Target: heavy-metal-associated domain-containing protein, from *Bacillus*

Target sequence: MDESKLQTGVIKVGGMVTQHDADKVLRALHEVWGVRGAHISLNDSEAIFSYDEKAASYHDFQQAIADIGFKIDQKEGSRDIKS

Starting binder sequence: SVNVEEFTREQLVLLVKHLVRVMRRNARRRSSRRFRRRYRRFMRRFGGLLERRPVESFTREELLDILRVGDRLFPDILEYLAALARAGRLSADQ

The predicted pose of the binder on its target:
Amino acid sequence: MDESKLQTGVIKVGGMVTQHDADKVLRALHEVWGVRGAHISLNDSEAIFSYDEKAASYHDFQQAIADIGFKIDQKEGSRDIKS
Amino acid sequence: SVNVEEFTREQLVLLVKHLVRVMRRNARRRSSRRFRRRYRRFMRRFGGLLERRPVESFTREELLDILRVGDRLFPDILEYLAALARAGRLSADQ
Repeated sequence: MDESKLQTGVIKVGGMVTQHDADKVLRALHEVWGVRGAHISLNDSEAIFSYDEKAASYHDFQQAIADIGFKIDQKEGSRDIKS
Repeated sequence: SVNVEEFTREQLVLLVKHLVRVMRRNARRRSSRRFRRRYRRFMRRFGGLLERRPVESFTREELLDILRVGDRLFPDILEYLAALARAGRLSADQ
């Protein structure tokens, strides 16, 4: 069963101002192998996602967002929000 | 699983193009061993075809075969792309 531990990550995303930006970031998150869910908070400039830790890592999501041209805050790292 | 037969030829072309693009992007990120094993299996079967011919030239049967194997190996990615295709949000440039 996939009752294995899900991880939740939060990434502060620089340069994400419009809903169009948010849609781009949301799509990038969904294209990471192992993602289980994703959400964007424009008000907080945050990408929030859950993932199968056996398939993906927090770094994979950082790289996906950076690859499409948005800034990520390396200092905040992963917030280990267990759900 | 995705019912790939529901899509038009144009949608099938877009689904294959995006599936391959997404898989290659994941392969560059040094993804898990599980992903890499599945990626190698997919590319062993279809890599030559994809390298030699543009996706627009594939027959409907070739497109369906690629997507059925893609659904078996990468079901979550294909489900997401299929949802985009149904919503009219899958284009050649995105």

Everything below, structures and outcomes alike, is computed; no assay stands behind any of it.

## Round 1: N26R/Y80F

By the model's reckoning, the N26R/Y80F variant is a far weaker binder than the parent sequence, here the starting design. In the parent, N26 on helix 1 hydrogen-bonds through its side chain to the backbone of target E31 and W33 and rests against V32 and W33. Y80 on helix 4 lies against target R27 and H30. The model finds no dependable placement for the double variant. R26 is bulkier and charged, and probably cannot replace the compact amide of N26, but the two edits are not separated. The parent stays unchanged.

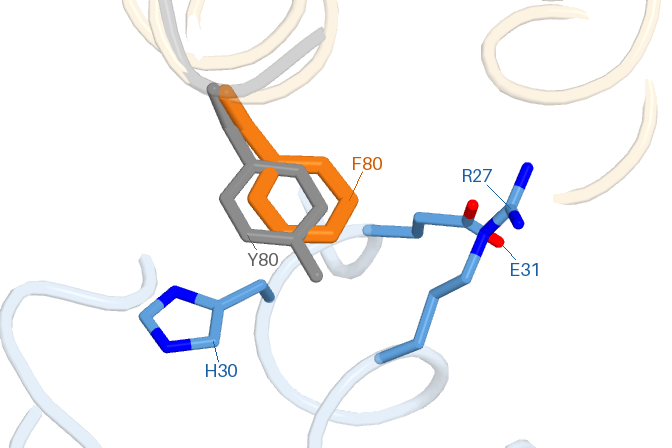
Close-up of Y80F, laid onto the earlier design's pose, with the old side chain gray, the new one orange and target R27, H30 and E31 blue. Throughout, dashed lines are the polar contacts of just the one model drawn; some don't hold up in repeat predictions, and the text doesn't count them.

## Round 2: K17A/S31R

If this binder is edited by K17A/S31R, it is predicted to bind the target far less strongly. Neither K17 on helix 1 nor S31 in the following loop has a steady target contact in the parent sequence, and the variant's pose is too uncertain to show new ones. The contacts therefore do not explain the loss. Neither edit is kept.

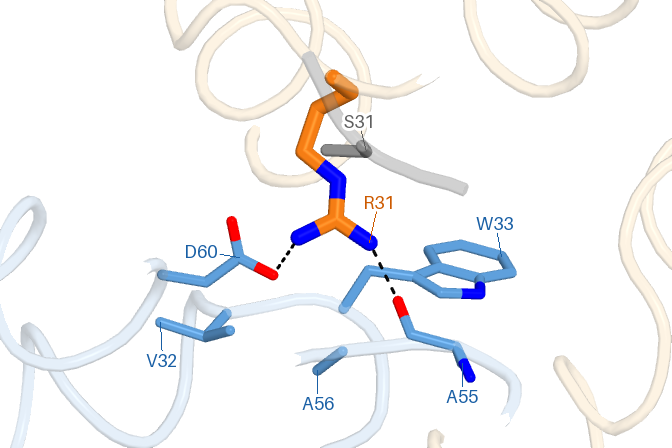
Close-up of S31R, with target V32, W33, A55, A56 and D60.

## Round 3: H18N

The binder bearing H18N far underperforms the parent sequence in the model. H18 sits on helix 1 and hydrogen-bonds to target R27. Asparagine is also polar and could in principle keep such a bond, but the complex is not confidently placed, so the fate of this contact is unknown. The smaller side chain may fill the site less well. H18 remains.

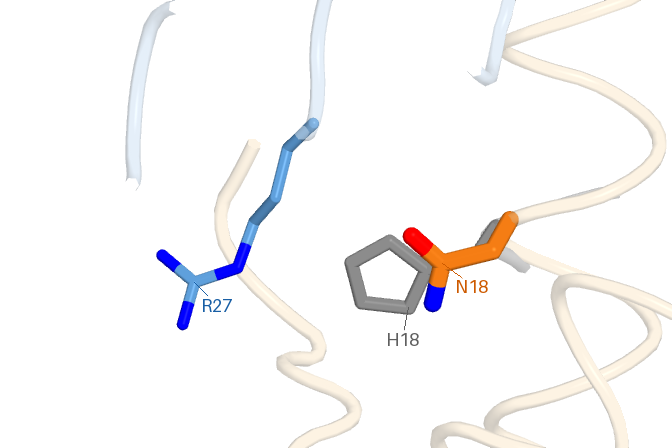
Close-up of H18N, with target R27.

## Round 4: H18F/R29K/Y80V

By the model's reckoning, the H18F/R29K/Y80V variant is a far weaker binder than the parent sequence. Before the change, H18 hydrogen-bonds to target R27, R29 in the loop after helix 1 pairs with target D67 and lies against A64, and Y80 covers R27 and H30. Afterwards no reliable interface can be read. F18 cannot form the side-chain hydrogen bond, which may contribute; K29 at least keeps its positive charge. The three effects cannot be told apart, and the parent carries on.

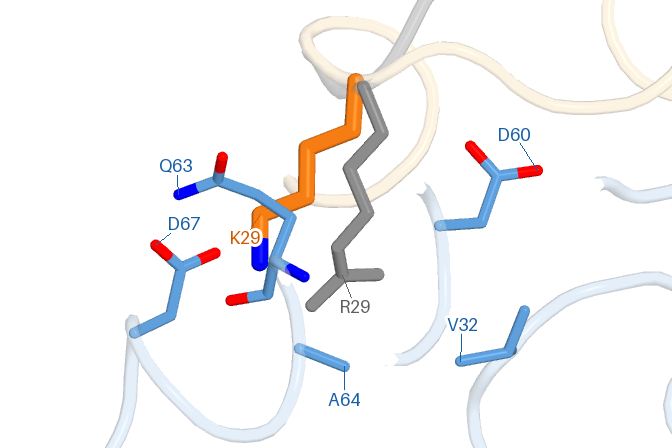
Close-up of R29K, laid onto the earlier design's pose, with target V32, D60, Q63, A64 and D67.

## Round 5: I77L/Y80D/Q94W

If this binder is edited by I77L/Y80D/Q94W, it is expected to bind the target far less strongly. I77 on helix 4 makes only marginal contact with target E31 and W33, Y80 lies on R27 and H30, and Q94 at the chain's end hydrogen-bonds to R27 through its own backbone. The variant has no trustworthy pose. D80 gives up an aromatic surface, a plausible part of the loss, though the round does not isolate it. All three edits are dropped.

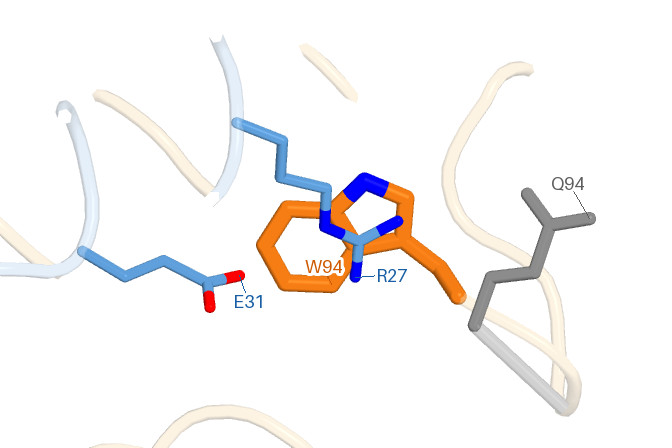
Close-up of Q94W, laid onto the earlier design's pose, with target R27 and E31.

## Round 6: R29I/S32E/I77R

The binder bearing R29I/S32E/I77R is predicted to fall far short of the parent sequence. R29 pairs with target D67 and touches A64, S32 in the same loop rests on A55, and I77 grazes E31 and W33. No firm placement emerges for the variant. I29 has no charge to offer D67, which probably hurts, but the other two edits may matter as much. The parent is still the starting design.

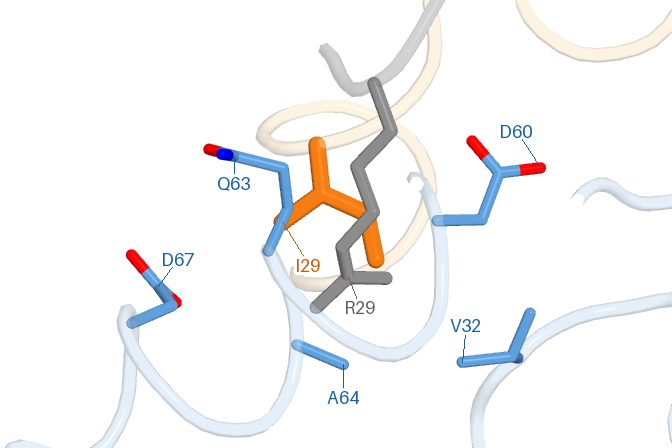
Close-up of R29I, with target V32, D60, Q63, A64 and D67.

## Round 7: R38L

By the model's reckoning, the R38L variant is a stronger binder than the parent sequence. R38 on helix 2 lies against target W33; L38 touches that tryptophan only lightly. Elsewhere, R89 in the C-terminal loop gains a salt bridge with target D23. An uncharged, nonpolar side chain probably suits the neighborhood of W33 better than arginine, even with less direct contact. R38L is carried forward.

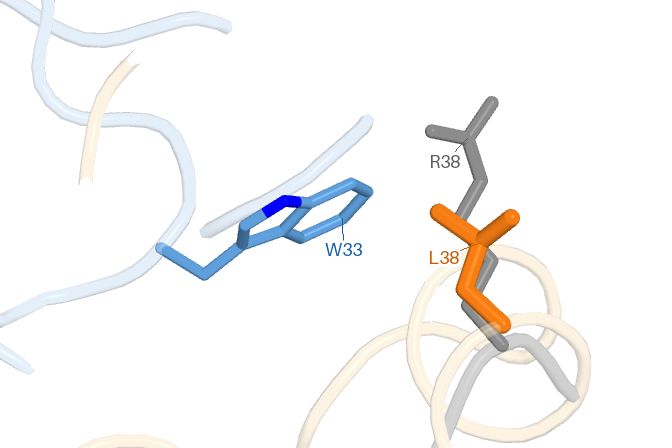
Close-up of R38L, with target W33.

## Round 8: R21K/D76P

If this binder is edited by R21K/D76P, it is predicted to bind the target less strongly. R21 on helix 1 sits near target R27, a pairing of like charges, while D76 on helix 4 forms a salt bridge with target R36. K21 and P76 both lack steady target contacts. Losing the attraction between D76 and R36 likely costs more than easing the crowding of positive charge gains. The parent sequence keeps R21 and D76.

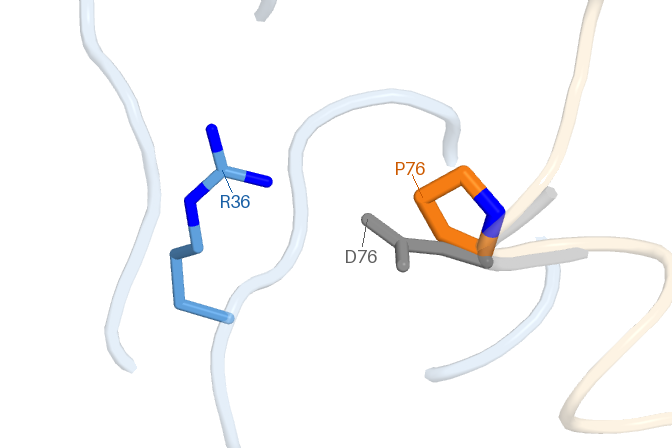
Close-up of D76P, with target R36.

## Round 9: V22Y

The binder bearing V22Y underperforms the parent sequence in the model. V22 on helix 1 rests against target E31, and Y22 does too. What disappears is the contact between binder I77 and target W33. The bulkier tyrosine may shift the helices slightly, at the expense of that nonpolar contact. V22 stays.

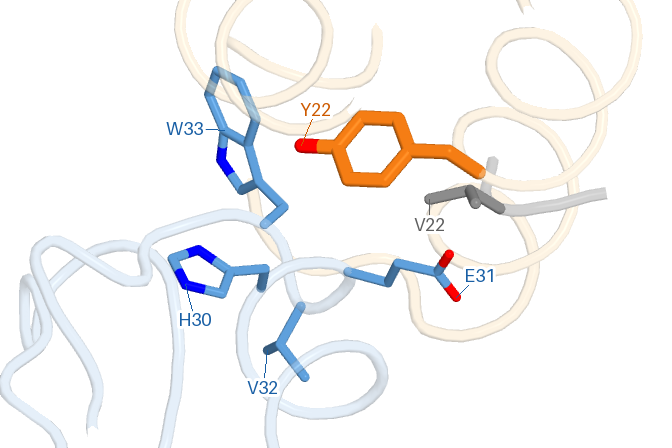
Close-up of V22Y, with target H30, E31, V32 and W33.

## Round 10: E51R/I77P/L78F

By the model's reckoning, the E51R/I77P/L78F variant is a weaker binder than the parent sequence. E51 on helix 2 and L78 on helix 4 have no steady target contact before or after the change. I77, which lies against target W33, becomes P77, which touches E31 instead. L73 on helix 3 gains a backbone hydrogen bond to W33, yet the prediction still falls. Less nonpolar cover on W33 is a possible reason. None of the three edits is retained.

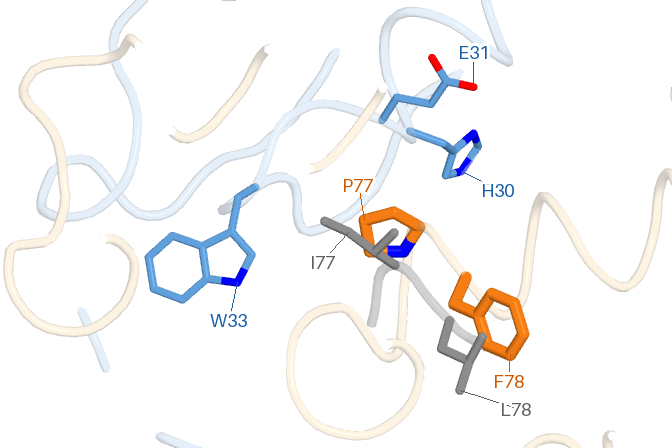
Close-up of I77P and L78F, with target H30, E31 and W33.

## Round 11: R29I/R30E/Y80I

If this binder is edited by R29I/R30E/Y80I, it is expected to bind the target far less strongly. In the parent sequence R29 pairs with target D67 and lies against D60 and A64, its neighbor R30 has no steady contact, and Y80 covers R27 and H30. The variant's pose cannot be trusted. Two positive charges leave a loop that faces acidic D60 and D67, a likely handicap, with Y80I as a further suspect. The parent is unchanged.

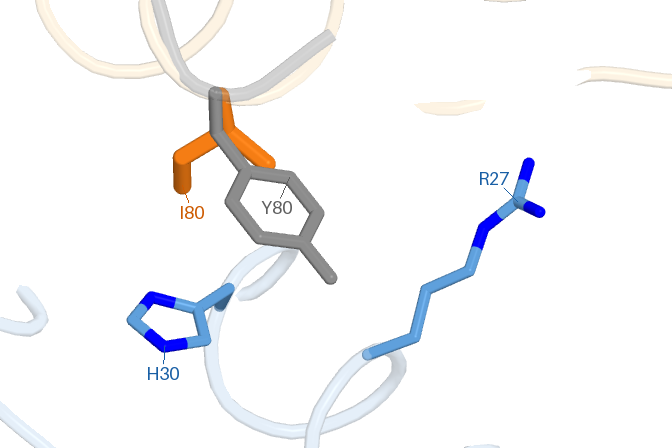
Close-up of Y80I, laid onto the earlier design's pose, with target R27 and H30.

## Round 12: H18N/D76Y

The binder bearing H18N/D76Y is predicted to outperform the parent sequence. N18 keeps the hydrogen bond to target R27 that H18 makes. At position 76, the salt bridge from D76 to target R36 gives way to Y76 lying against the same arginine. The salt bridge between R89 and target D23 is lost. Broad aromatic contact may serve R36 as well as charge does, but the gain belongs to the pair. Both edits join R38L in the parent.

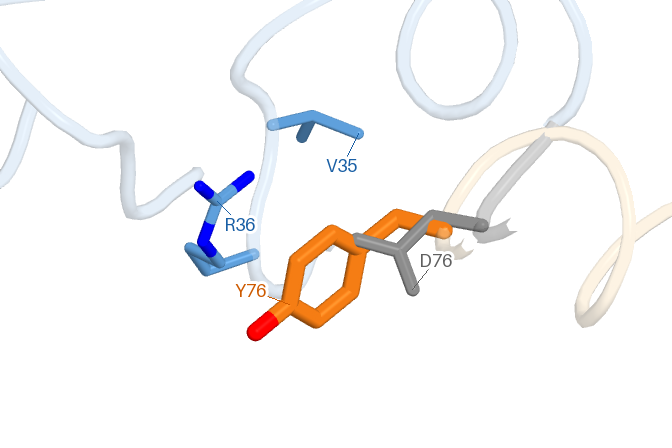
Close-up of D76Y, with target V35 and R36.

## Round 13: L73V/Y76M/I77L

By the model's reckoning, the L73V/Y76M/I77L variant is a stronger binder than the parent sequence. V73 on helix 3 makes a backbone hydrogen bond to target W33, which L73 only grazes. M76 covers V35 as well as R36, and L77 rests on E31 where I77 lies on W33. F74, in the loop before helix 4, adds contacts with E31 and V32, and R89 again pairs with D23. The fuller nonpolar contact probably helps, though no single edit can claim it. All three are carried forward.

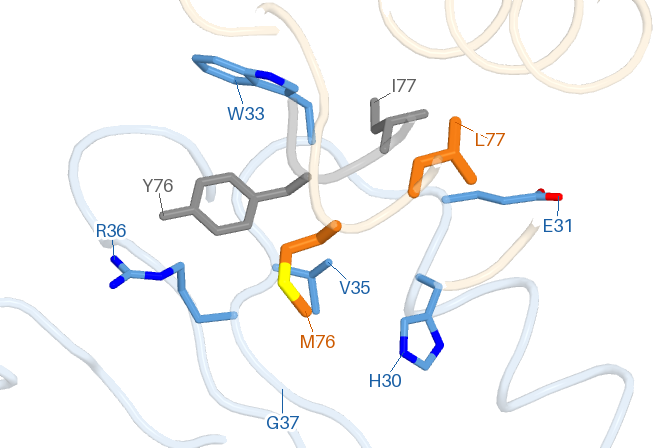
Close-up of Y76M and I77L, with target H30, E31, W33, V35, R36 and G37.

## Round 14: L38H/F74V/L84P

If this binder is edited by L38H/F74V/L84P, it is predicted to bind the target far less strongly. L38 lies against target W33, F74 spans E31, V32 and W33, and L84 on helix 4 has slight contact with R27. The model cannot place the variant with confidence. V74 is much smaller than phenylalanine and probably leaves part of that surface bare; the other edits may add to the damage. The parent sequence stands.

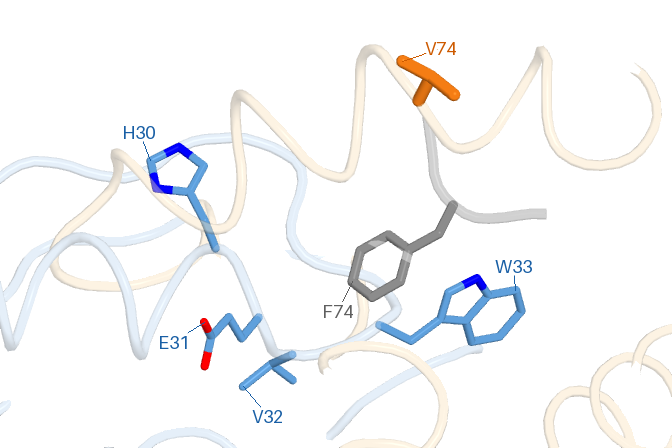
Close-up of F74V, laid onto the earlier design's pose, with target H30, E31, V32 and W33.

## Round 15: S32N/L77V/R89D

The binder bearing S32N/L77V/R89D underperforms the parent sequence in the model. S32 rests on target A55, whereas N32 hydrogen-bonds to the backbone of K54. V77 has only faint contact with H30 and E31, and D89 loses the salt bridge with D23. L84 gains contact with R27, but F74 drops E31 and V32. Placing an acidic D89 where R89 pairs with acidic D23 is a likely penalty, not an isolated one. All three edits are set aside.

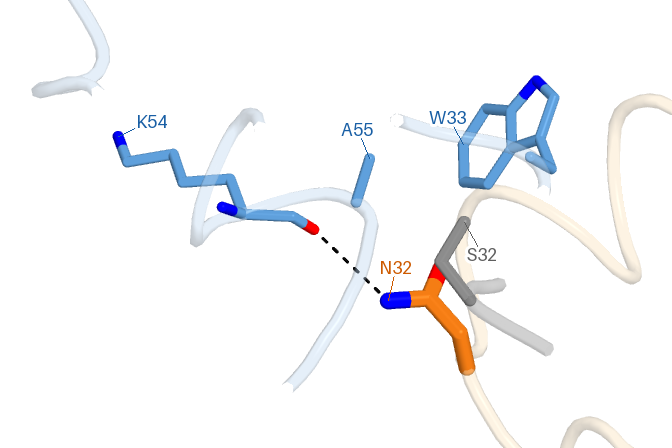
Close-up of S32N, with target W33, K54 and A55.

## Round 16: F74L/Y80F

By the model's reckoning, the F74L/Y80F variant is a far weaker binder than the parent sequence. F74 covers target E31, V32 and W33, while Y80 lies on R27 and H30. The variant yields no convincing pose. L74 is nonpolar but lacks the aromatic ring, which may matter beside W33; F80 keeps its ring and loses only the hydroxyl. The pair cannot be untangled, and F74 and Y80 remain.

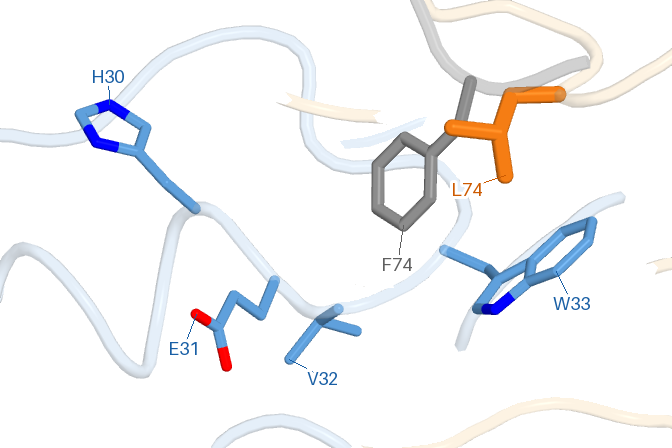
Close-up of F74L, with target H30, E31, V32 and W33.

## Round 17: R30Y

If this binder is edited by R30Y, it is expected to bind the target about as strongly. R30 only skims target D60, while Y30 lies against V32, D60, Q63 and A64. R21 also gains a salt bridge with E31, and S32 reaches W33, but R89 loses its salt bridge with D23. The gains and the lost charge pair may roughly cancel. The parent sequence keeps R30.

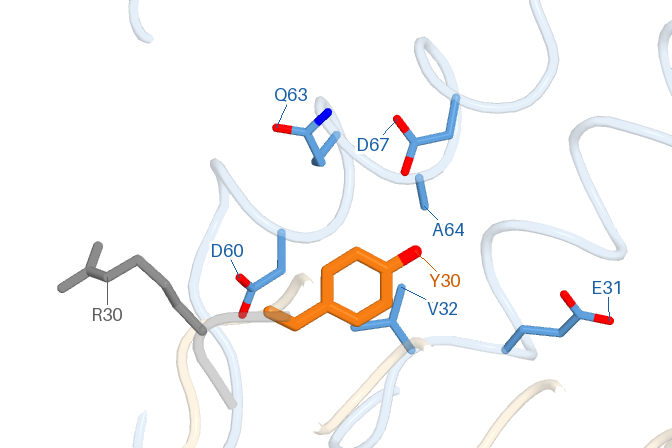
Close-up of R30Y, with target E31, V32, D60, Q63, A64 and D67.

## Round 18: N26Q/L38M/F74Y

The binder bearing N26Q/L38M/F74Y is predicted to underperform the parent sequence. Q26 still touches target W33 but loses the hydrogen bonds that N26 makes to the backbone of E31 and W33. M38 has weaker contact with W33 than L38. Y74 gains hydrogen bonds to the backbone of E31 and W33 but no longer covers V32, and Y80 newly touches L26. The longer Q26 probably fits less neatly than N26, though the edits are not separated. None is adopted.

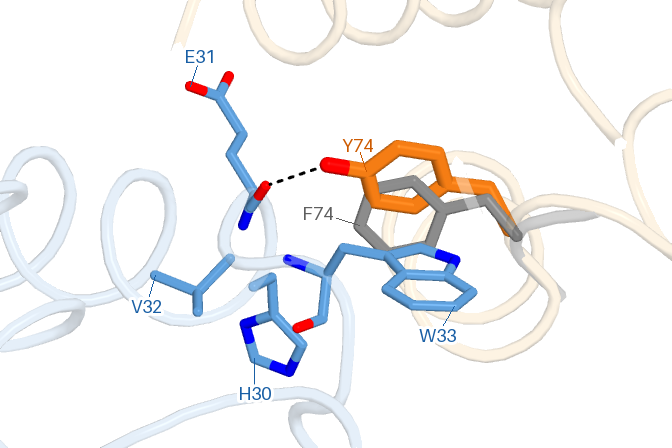
Close-up of F74Y, with target H30, E31, V32 and W33.

## Final design

Final binder sequence: SVNVEEFTREQLVLLVKNLVRVMRRNARRRSSRRFRRLYRRFMRRFGGLLERRPVESFTREELLDILRVGDRVFPMLLEYLAALARAGRLSADQ

The best design overall is the one from round 13, carrying H18N, R38L, L73V, D76M and I77L relative to the start. It is predicted to bind far more strongly than the starting design, with a confidently modelled interface.

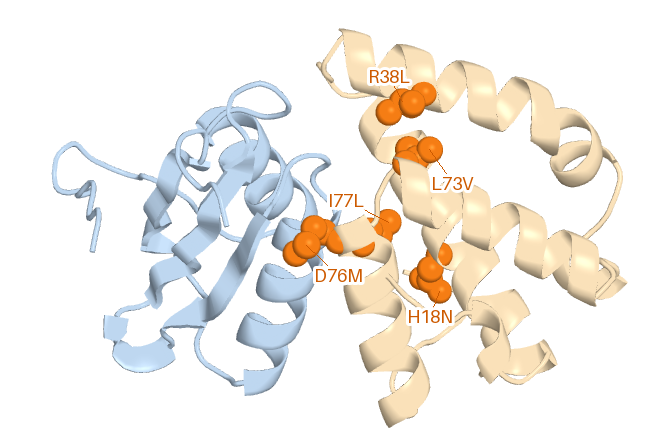
The whole final complex, target pale blue and binder pale orange, with the side chains that differ from the start as orange spheres.

## What this target wants from a binder

The predictions favor nonpolar and aromatic cover over target W33 and its neighbors. F35, L38 and F74 supply it, and V73 adds a backbone hydrogen bond. R38L is the clearest lesson, because it improves the prediction alone; histidine and methionine at 38 appear only in losing combinations. F74 is best left as phenylalanine: valine, leucine and tyrosine all accompany losses, though never alone.

Beside W33, N26 offers a compact polar side chain that bonds to the target's backbone, and neither arginine nor glutamine is favored there. Y80 covers R27 and H30, and every replacement tried falls within a heavily losing set. Position 22 favors small valine over tyrosine, a result from a single edit.

Charge matters at the edges. R25 pairs with E31 and R29 with D67; replacing R29 with lysine or isoleucine coincides with large losses, always alongside other edits. R89 can pair with D23, but this contact comes and goes even among improved designs. Near R36, nonpolar M76 appears in the best design, so an acidic partner is not essential.

Context also counts. H18N loses heavily alone in the starting design, yet belongs to an improved pair once R38L is present. Extra contact is no guarantee either, as R30Y shows. The predictions favor keeping the W33 cover, N26, Y80 and R29 intact, and avoiding bulk at 22 or arginine at 38.